Researcher: The target is the putative septation protein SpoVG from Onion yellows phytoplasma: MKVTDVKIRKINGESRLRGVSSITFENQFVVNDIRIIEGERGIFIAMPSRKTSKGNFRDIAHPINSETRQLIENCIKTKYQDLLDNPPQEEDFSQNSEN

The starting nanobody, numbered sequentially along its chain, is: QVQLVETGGGLVQPGGSLRLSCTASGFILRFYYGRWVRQAPGKGLEWLSGITSISGTTTYADSVKGRFTISRDNAKNTLYLQMNSLQPDDTAVYFCAAEGYQGSSGPYGPKPFDYWGQGTQVTVSS

In silico complex, binder last:
Amino acid sequence: MKVTDVKIRKINGESRLRGVSSITFENQFVVNDIRIIEGERGIFIAMPSRKTSKGNFRDIAHPINSETRQLIENCIKTKYQDLLDNPPQEEDFSQNSEN
Amino acid sequence: QVQLVETGGGLVQPGGSLRLSCTASGFILRFYYGRWVRQAPGKGLEWLSGITSISGTTTYADSVKGRFTISRDNAKNTLYLQMNSLQPDDTAVYFCAAEGYQGSSGPYGPKPFDYWGQGTQVTVSS
């Protein structure tokens, strides 16, 4: 199973949330709302989840083996590093008016 | 595939300086909590210094504060320990480590995980 696209929206602020990601598999299936979180031991990748009626969290989508888990983490972390090193340039107002 | 490799150890005279390097392969070091620890002969592990992910806030054990400096070069994926004013009781095997997480979410949350180097010997002796 191949990752064919990774998109990240960086989040600036005081919270531990550093970004929200989507990942596309095989140009066919996307998982949205993957979170990039800065914890005490560093960055971790949280799969999309919902709160159950008992107050626990359950993943909506998740890898079921270590190989796929590592693939997802590596792809997102690599993209996130690229964004930190090469932040998107803010377009000039005049140049961006046509796009 | 994944590893941390320490270099820069060796023999040095009292009062001398050394700079240790720790290069990561197979993972992105800036997203982990980096640290240096040492183990003197017949002793347990002693934490020396840490550097936080991304922002790079540093902390030090009292025993090395003012003498040792941790730093990280993200472009080289490398952690450093500058050691000054070395004394014989600084003789030890020095390890770098990267603390982080493996896995994600679920009812148990992300699982803590550490990468460790093999260590480099520092000997302070006249």

Modeller: All the structures and binding effects we discuss are computed predictions, not measurements.

Researcher: What does the first swap, Ile54Glu in the binder's CDR2, do?

Modeller: Predicted binding is weaker. Ile54 rests against target Ile43, whereas the glutamate variant has no reliable placement. A charge probably suits that hydrophobic spot poorly. The starting design remains the template, the best so far, on which each swap is made.

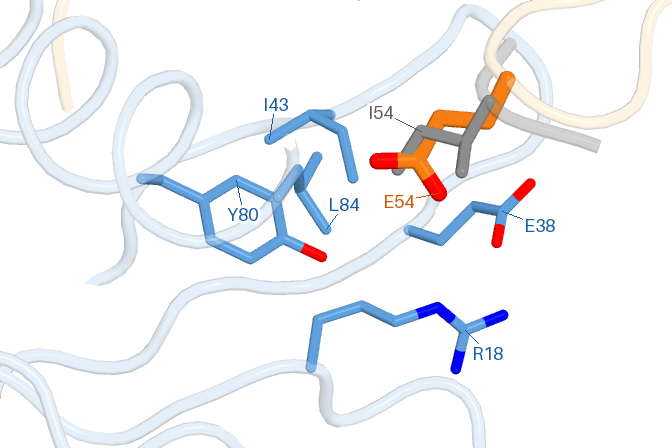
Ile54Glu, with the old side chain gray, the new one orange and target residues, including Glu38 and Ile43, blue. Here and below, any dashes link polar atoms that lie close in one sampled model; a bond that most other predictions lack is treated as absent in the text.

Researcher: And Gln102Arg, in CDR3?

Modeller: It is predicted to bind worse. Gln102 only grazes target Glu73, and arginine finds no lasting partner despite its complementary charge. Contacts also shift elsewhere, with binder Ile54 leaving target Ile43, so the cause is unclear.

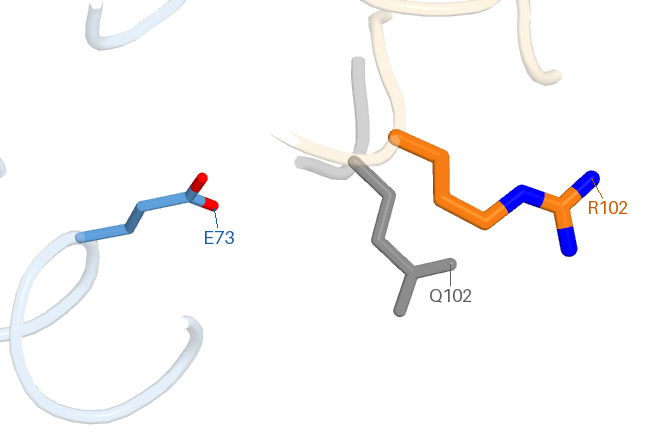
Gln102Arg with target Glu73.

Researcher: What about Pro110Met, further along that loop?

Modeller: Predicted affinity is about the same, so the template stays. Both side chains lie against target Phe44, which suggests that either nonpolar group can serve.

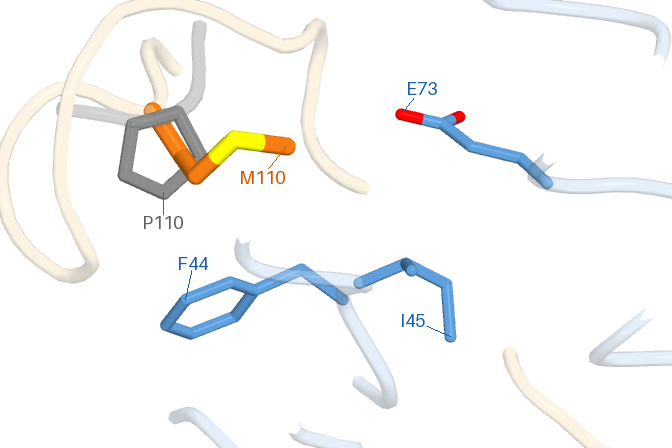
Pro110Met with target Phe44, Ile45 and Glu73.

Researcher: How does Ser53Asn in CDR2 fare?

Modeller: The modelled interface deteriorates sharply. Ser53 hydrogen-bonds to target Glu38, and with asparagine the binder cannot be placed with confidence. The larger amide may not fit where the hydroxyl does.

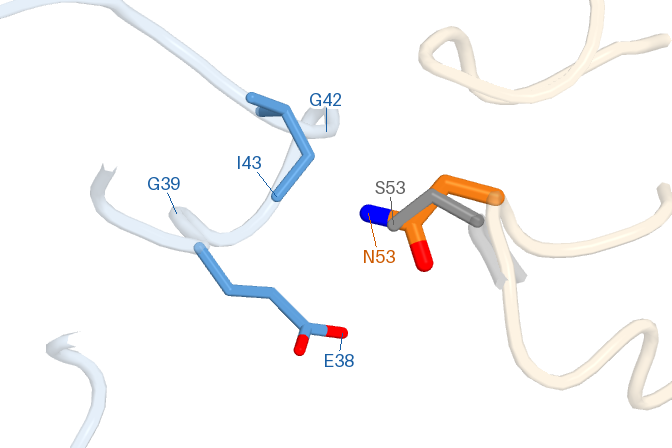
Ser53Asn with target Glu38, Gly39, Gly42 and Ile43.

Researcher: The next round pairs Gly34Met in CDR1 with Ile54Leu.

Modeller: Predicted binding is slightly stronger, and this becomes the template. Leu54 keeps the contact with target Ile43 and also reaches target Arg18 and Glu38. Binder position 34 has no stable contact before or after. Leucine's shape may fit better, but the two swaps cannot be credited separately.

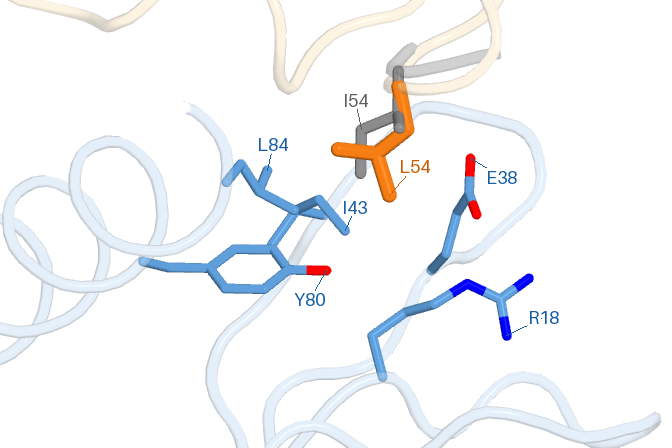
Ile54Leu with target Arg18, Glu38 and Ile43.

Researcher: What happens with Leu54Gly plus Ser105Gly in CDR3?

Modeller: Predicted affinity decreases. Gly54 gives up leucine's packing and merely brushes target Glu38, while binder position 105 is marginal either way. The lost hydrophobic side chain is the likelier cause, though either glycine could loosen its loop.

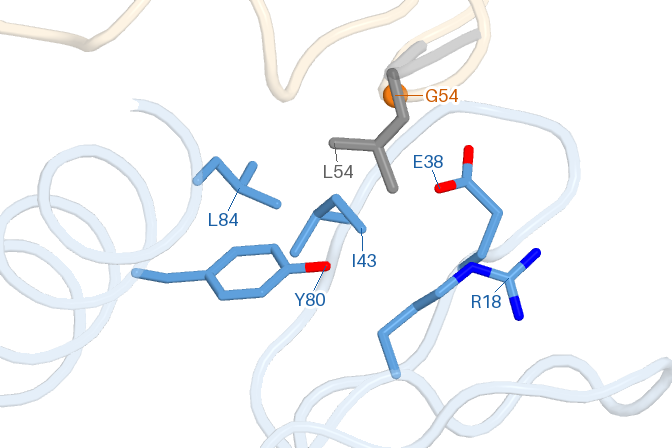
Leu54Gly with target Arg18, Glu38 and Ile43.

Researcher: And Tyr101His in CDR3?

Modeller: That is predicted to bind far worse. Tyr101 lies across target Gly39, Arg41, Gly42 and Phe44, and hydrogen-bonds to the backbone of Glu40 and Arg41. The histidine variant has no dependable pose, perhaps because its smaller ring cannot span those contacts.

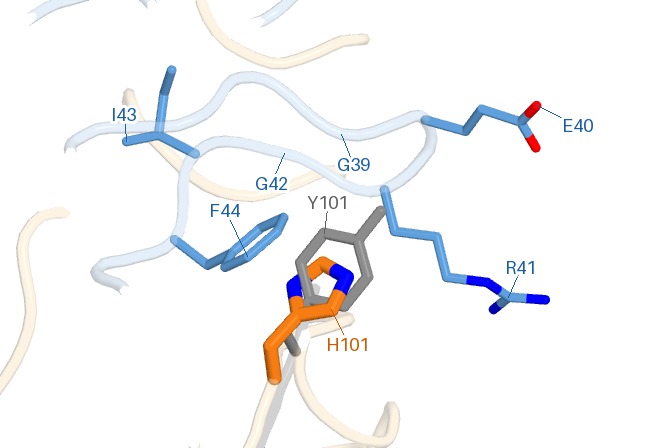
Tyr101His with target residues Gly39 through Phe44.

Researcher: What comes of Ile28Asp in CDR1 together with Ser105Glu?

Modeller: Predicted binding is much weaker, and the binder's placement becomes uncertain. In the template, Ile28 leans on Lys77 and Gln81 of a target helix, while Ser105 skims target Asp59 and Arg69. Lost nonpolar packing or repulsion from Asp59 could be responsible; this round cannot distinguish them.

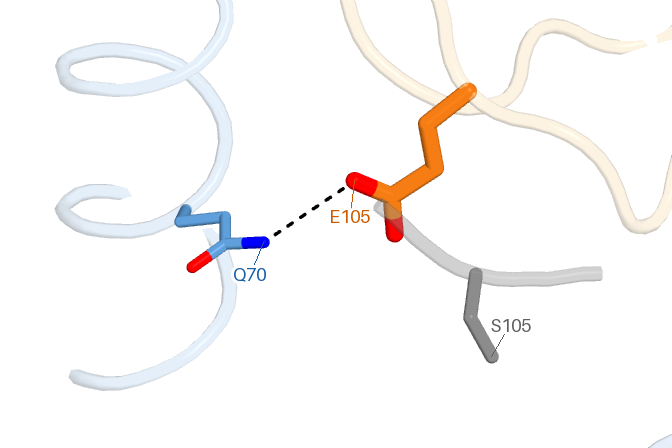
Ser105Glu with target Gln70, the old binder laid onto the new pose.

Researcher: How about Pro112Asp in CDR3?

Modeller: It is inferior by the score. Aspartate keeps proline's packing against target Arg41 and adds a salt bridge, but binder Tyr33 and Gly100 lose their backbone hydrogen bonds to that arginine. Proline's rigidity may organize the site in a way the new charge pair cannot replace.

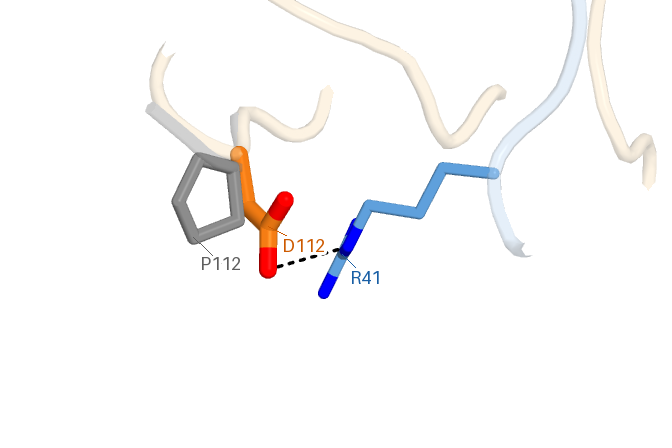
Pro112Asp with target Arg41.

Researcher: What does Ser104His do in the same loop?

Modeller: Predicted binding is essentially unchanged, and the template keeps serine. Both residues make only glancing contacts, including with target Arg69, so this position seems peripheral.

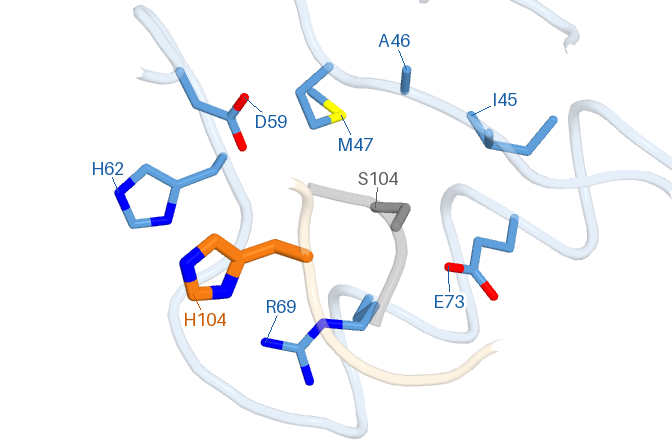
Ser104His with target Met47, Asp59, His62 and Arg69.

Researcher: Back in CDR2, what about Ser53Ala?

Modeller: Predicted affinity decreases. Alanine lacks the hydroxyl that bonds to target Glu38, and binder Leu54 also slips off that glutamate. Together with the asparagine result, this suggests a need for a small hydrogen-bond donor.

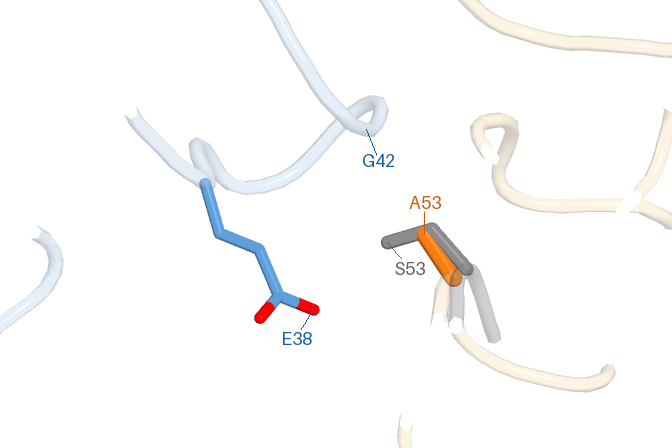
Ser53Ala with target Glu38 and Gly42.

Researcher: And Gly100Asp with Phe113Tyr, both in CDR3?

Modeller: The modelled interface deteriorates greatly. Both original residues hydrogen-bond to target Arg41 through their backbones, and the variant has no trustworthy pose. A side chain at position 100 might crowd the loop, but neither swap is tested alone.

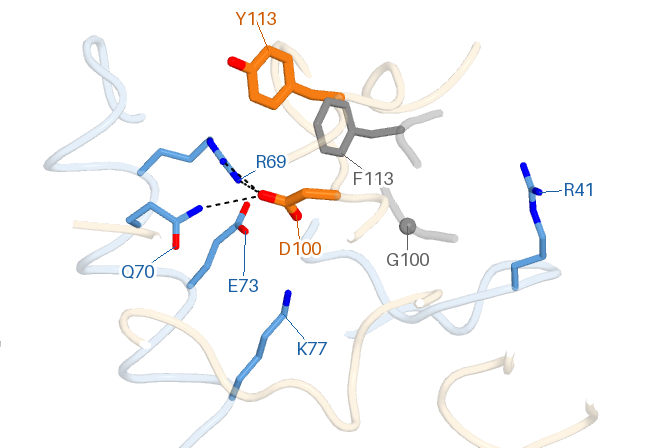
Gly100Asp and Phe113Tyr with target Arg41, Arg69, Glu73 and Lys77.

Researcher: What is the result of Tyr32Asn in CDR1?

Modeller: It is predicted to bind better and becomes the template. Tyr32 hydrogen-bonds to target Lys77, whereas Asn32 only brushes target Arg41 and Gly42. A bond disappears, so the contacts do not explain the gain.

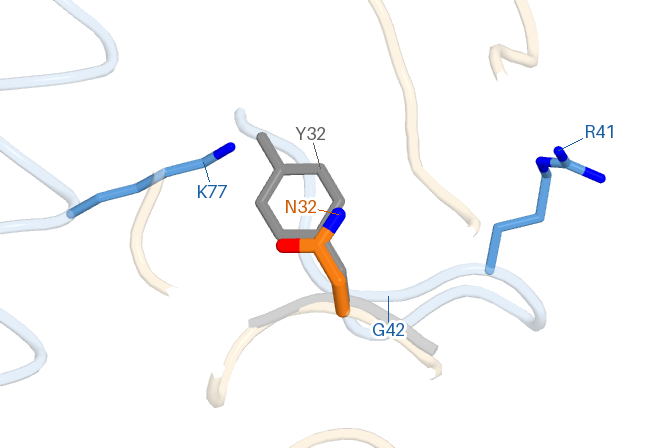
Tyr32Asn with target Arg41, Gly42 and Lys77.

Researcher: How does Pro112Val compare with that template?

Modeller: Predicted binding is far weaker. Valine still sits against target Arg41, but binder Gly100 again loses its bond there, and binder Ile28 and Arg30 come away from target Gln81. Since charged and nonpolar replacements both do worse, proline's backbone constraint probably matters.

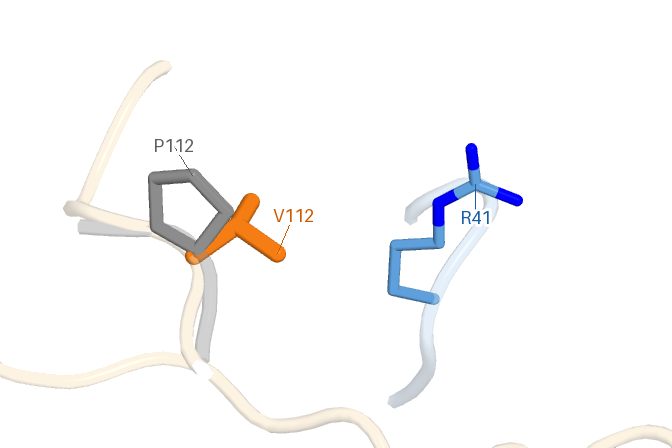
Pro112Val with target Arg41.

Researcher: And Ser105Gln?

Modeller: It is about level by the score, so it is not kept. Serine has no steady contact in this template. Glutamine reaches target Ser66, with no evident benefit.

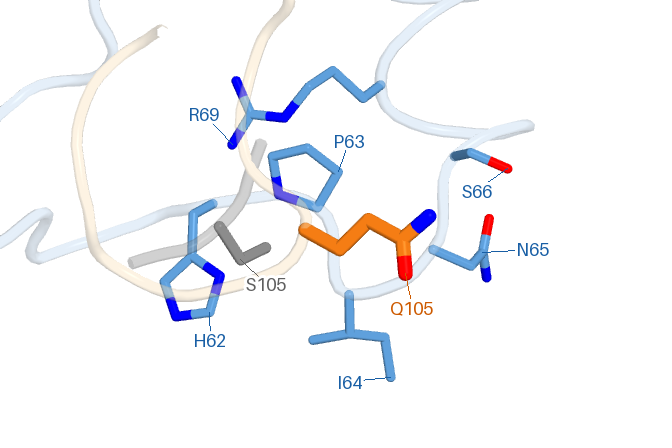
Ser105Gln with target His62, Ser66 and Arg69.

Researcher: What about Asp114Thr, near the end of CDR3?

Modeller: Predicted affinity increases, and the swap joins the template. A salt bridge to target Arg41 becomes a hydrogen bond. Binder Glu99 already pairs with that arginine, so a neutral partner may be cheaper to bury than a second carboxylate, though that is an inference.

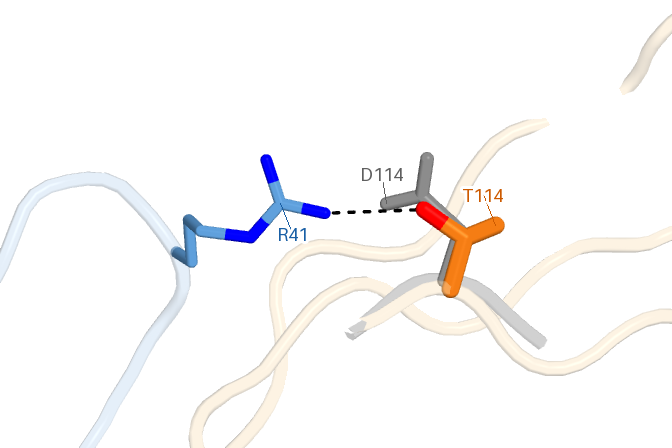
Asp114Thr with target Arg41.

Researcher: How does Tyr101Trp fare?

Modeller: It is predicted to bind worse. Tryptophan retains the packing against target Arg41 and Phe44, but not Gly39 and Gly42. It also bonds to the target backbone at Ile43 instead of Glu40 and Arg41. Tyrosine's shape and hydroxyl seem to match this turn better than either alternative ring.

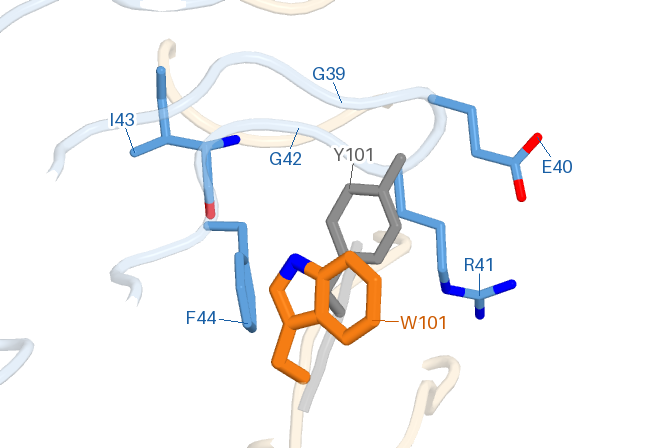
Tyr101Trp with target residues Gly39 through Phe44.

Researcher: And Lys111Pro in CDR3?

Modeller: Predicted affinity holds about steady, and the template stays. Neither residue engages the target consistently. Binder Gly100 loses its bond to target Arg41 here too, so that loss alone may not explain the results at position 112.

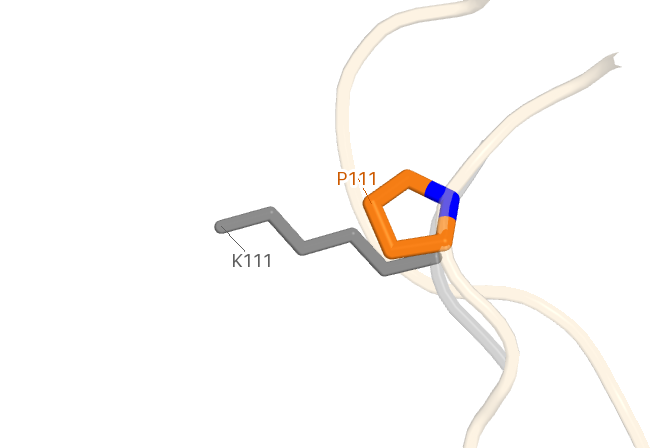
Lys111Pro, with no target residue close enough to be drawn.

Researcher: What does Ser105His give?

Modeller: Predicted binding is much the same, so serine stays. It lightly touches target Ala46, Met47 and Asp59. Histidine skims a wider patch, including target Arg35 and Phe57, without settling against it.

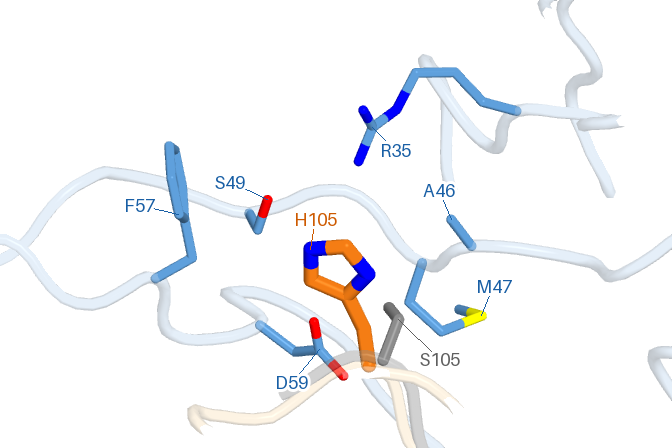
Ser105His with target Arg35, Ala46, Phe57 and Asp59.

Researcher: Which design is best overall?

Modeller: The template carrying Tyr32Asn, Gly34Met, Ile54Leu and Asp114Thr. It is predicted to bind far better than the start, with a confidently modelled interface. Its sequence is: QVQLVETGGGLVQPGGSLRLSCTASGFILRFNYMRWVRQAPGKGLEWLSGITSLSGTTTYADSVKGRFTISRDNAKNTLYLQMNSLQPDDTAVYFCAAEGYQGSSGPYGPKPFTYWGQGTQVTVSS

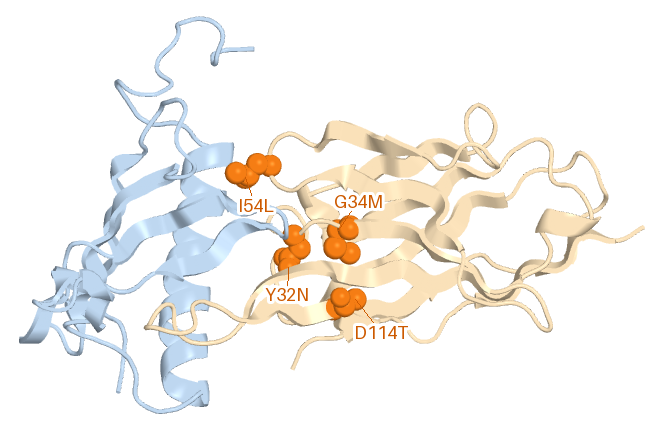
The whole final complex, with the target pale blue, the binder pale orange and side chains that differ from the start as orange spheres.

Researcher: What does this target want from a binder?

Modeller: The predictions favor surrounding target Arg41. The binder supplies a salt bridge from Glu99, a hydrogen bond from neutral Thr114, and backbone hydrogen bonds from Tyr33, Gly100 and Phe113. Tyrosine is preferred at 101 to cover the turn holding that arginine, and proline at 112, probably for loop shape.

In CDR2, they favor a small hydroxyl at 53 for target Glu38 and an aliphatic side chain at 54 for target Ile43. In CDR1, asparagine is preferred to tyrosine at 32. Binder Ile28 and Phe31 lie against the target helix, Phe31 also pairs its backbone with target Ile43, and binder Arg30 forms a salt bridge with target Asp85, although no round isolates these three.

The predictions argue against a carboxylate at binder position 54, against replacing Ser53, Tyr101 or Pro112, and, less certainly because the swaps are paired, against glycine at 54 or aspartate at 28 or 100. The single swaps at 104, 105, 110 and 111 change little. Adding a complementary charge brings no predicted gain at 102 or 112, so the favored course is to preserve the packing and backbone bonds around target Arg41 and Ile43.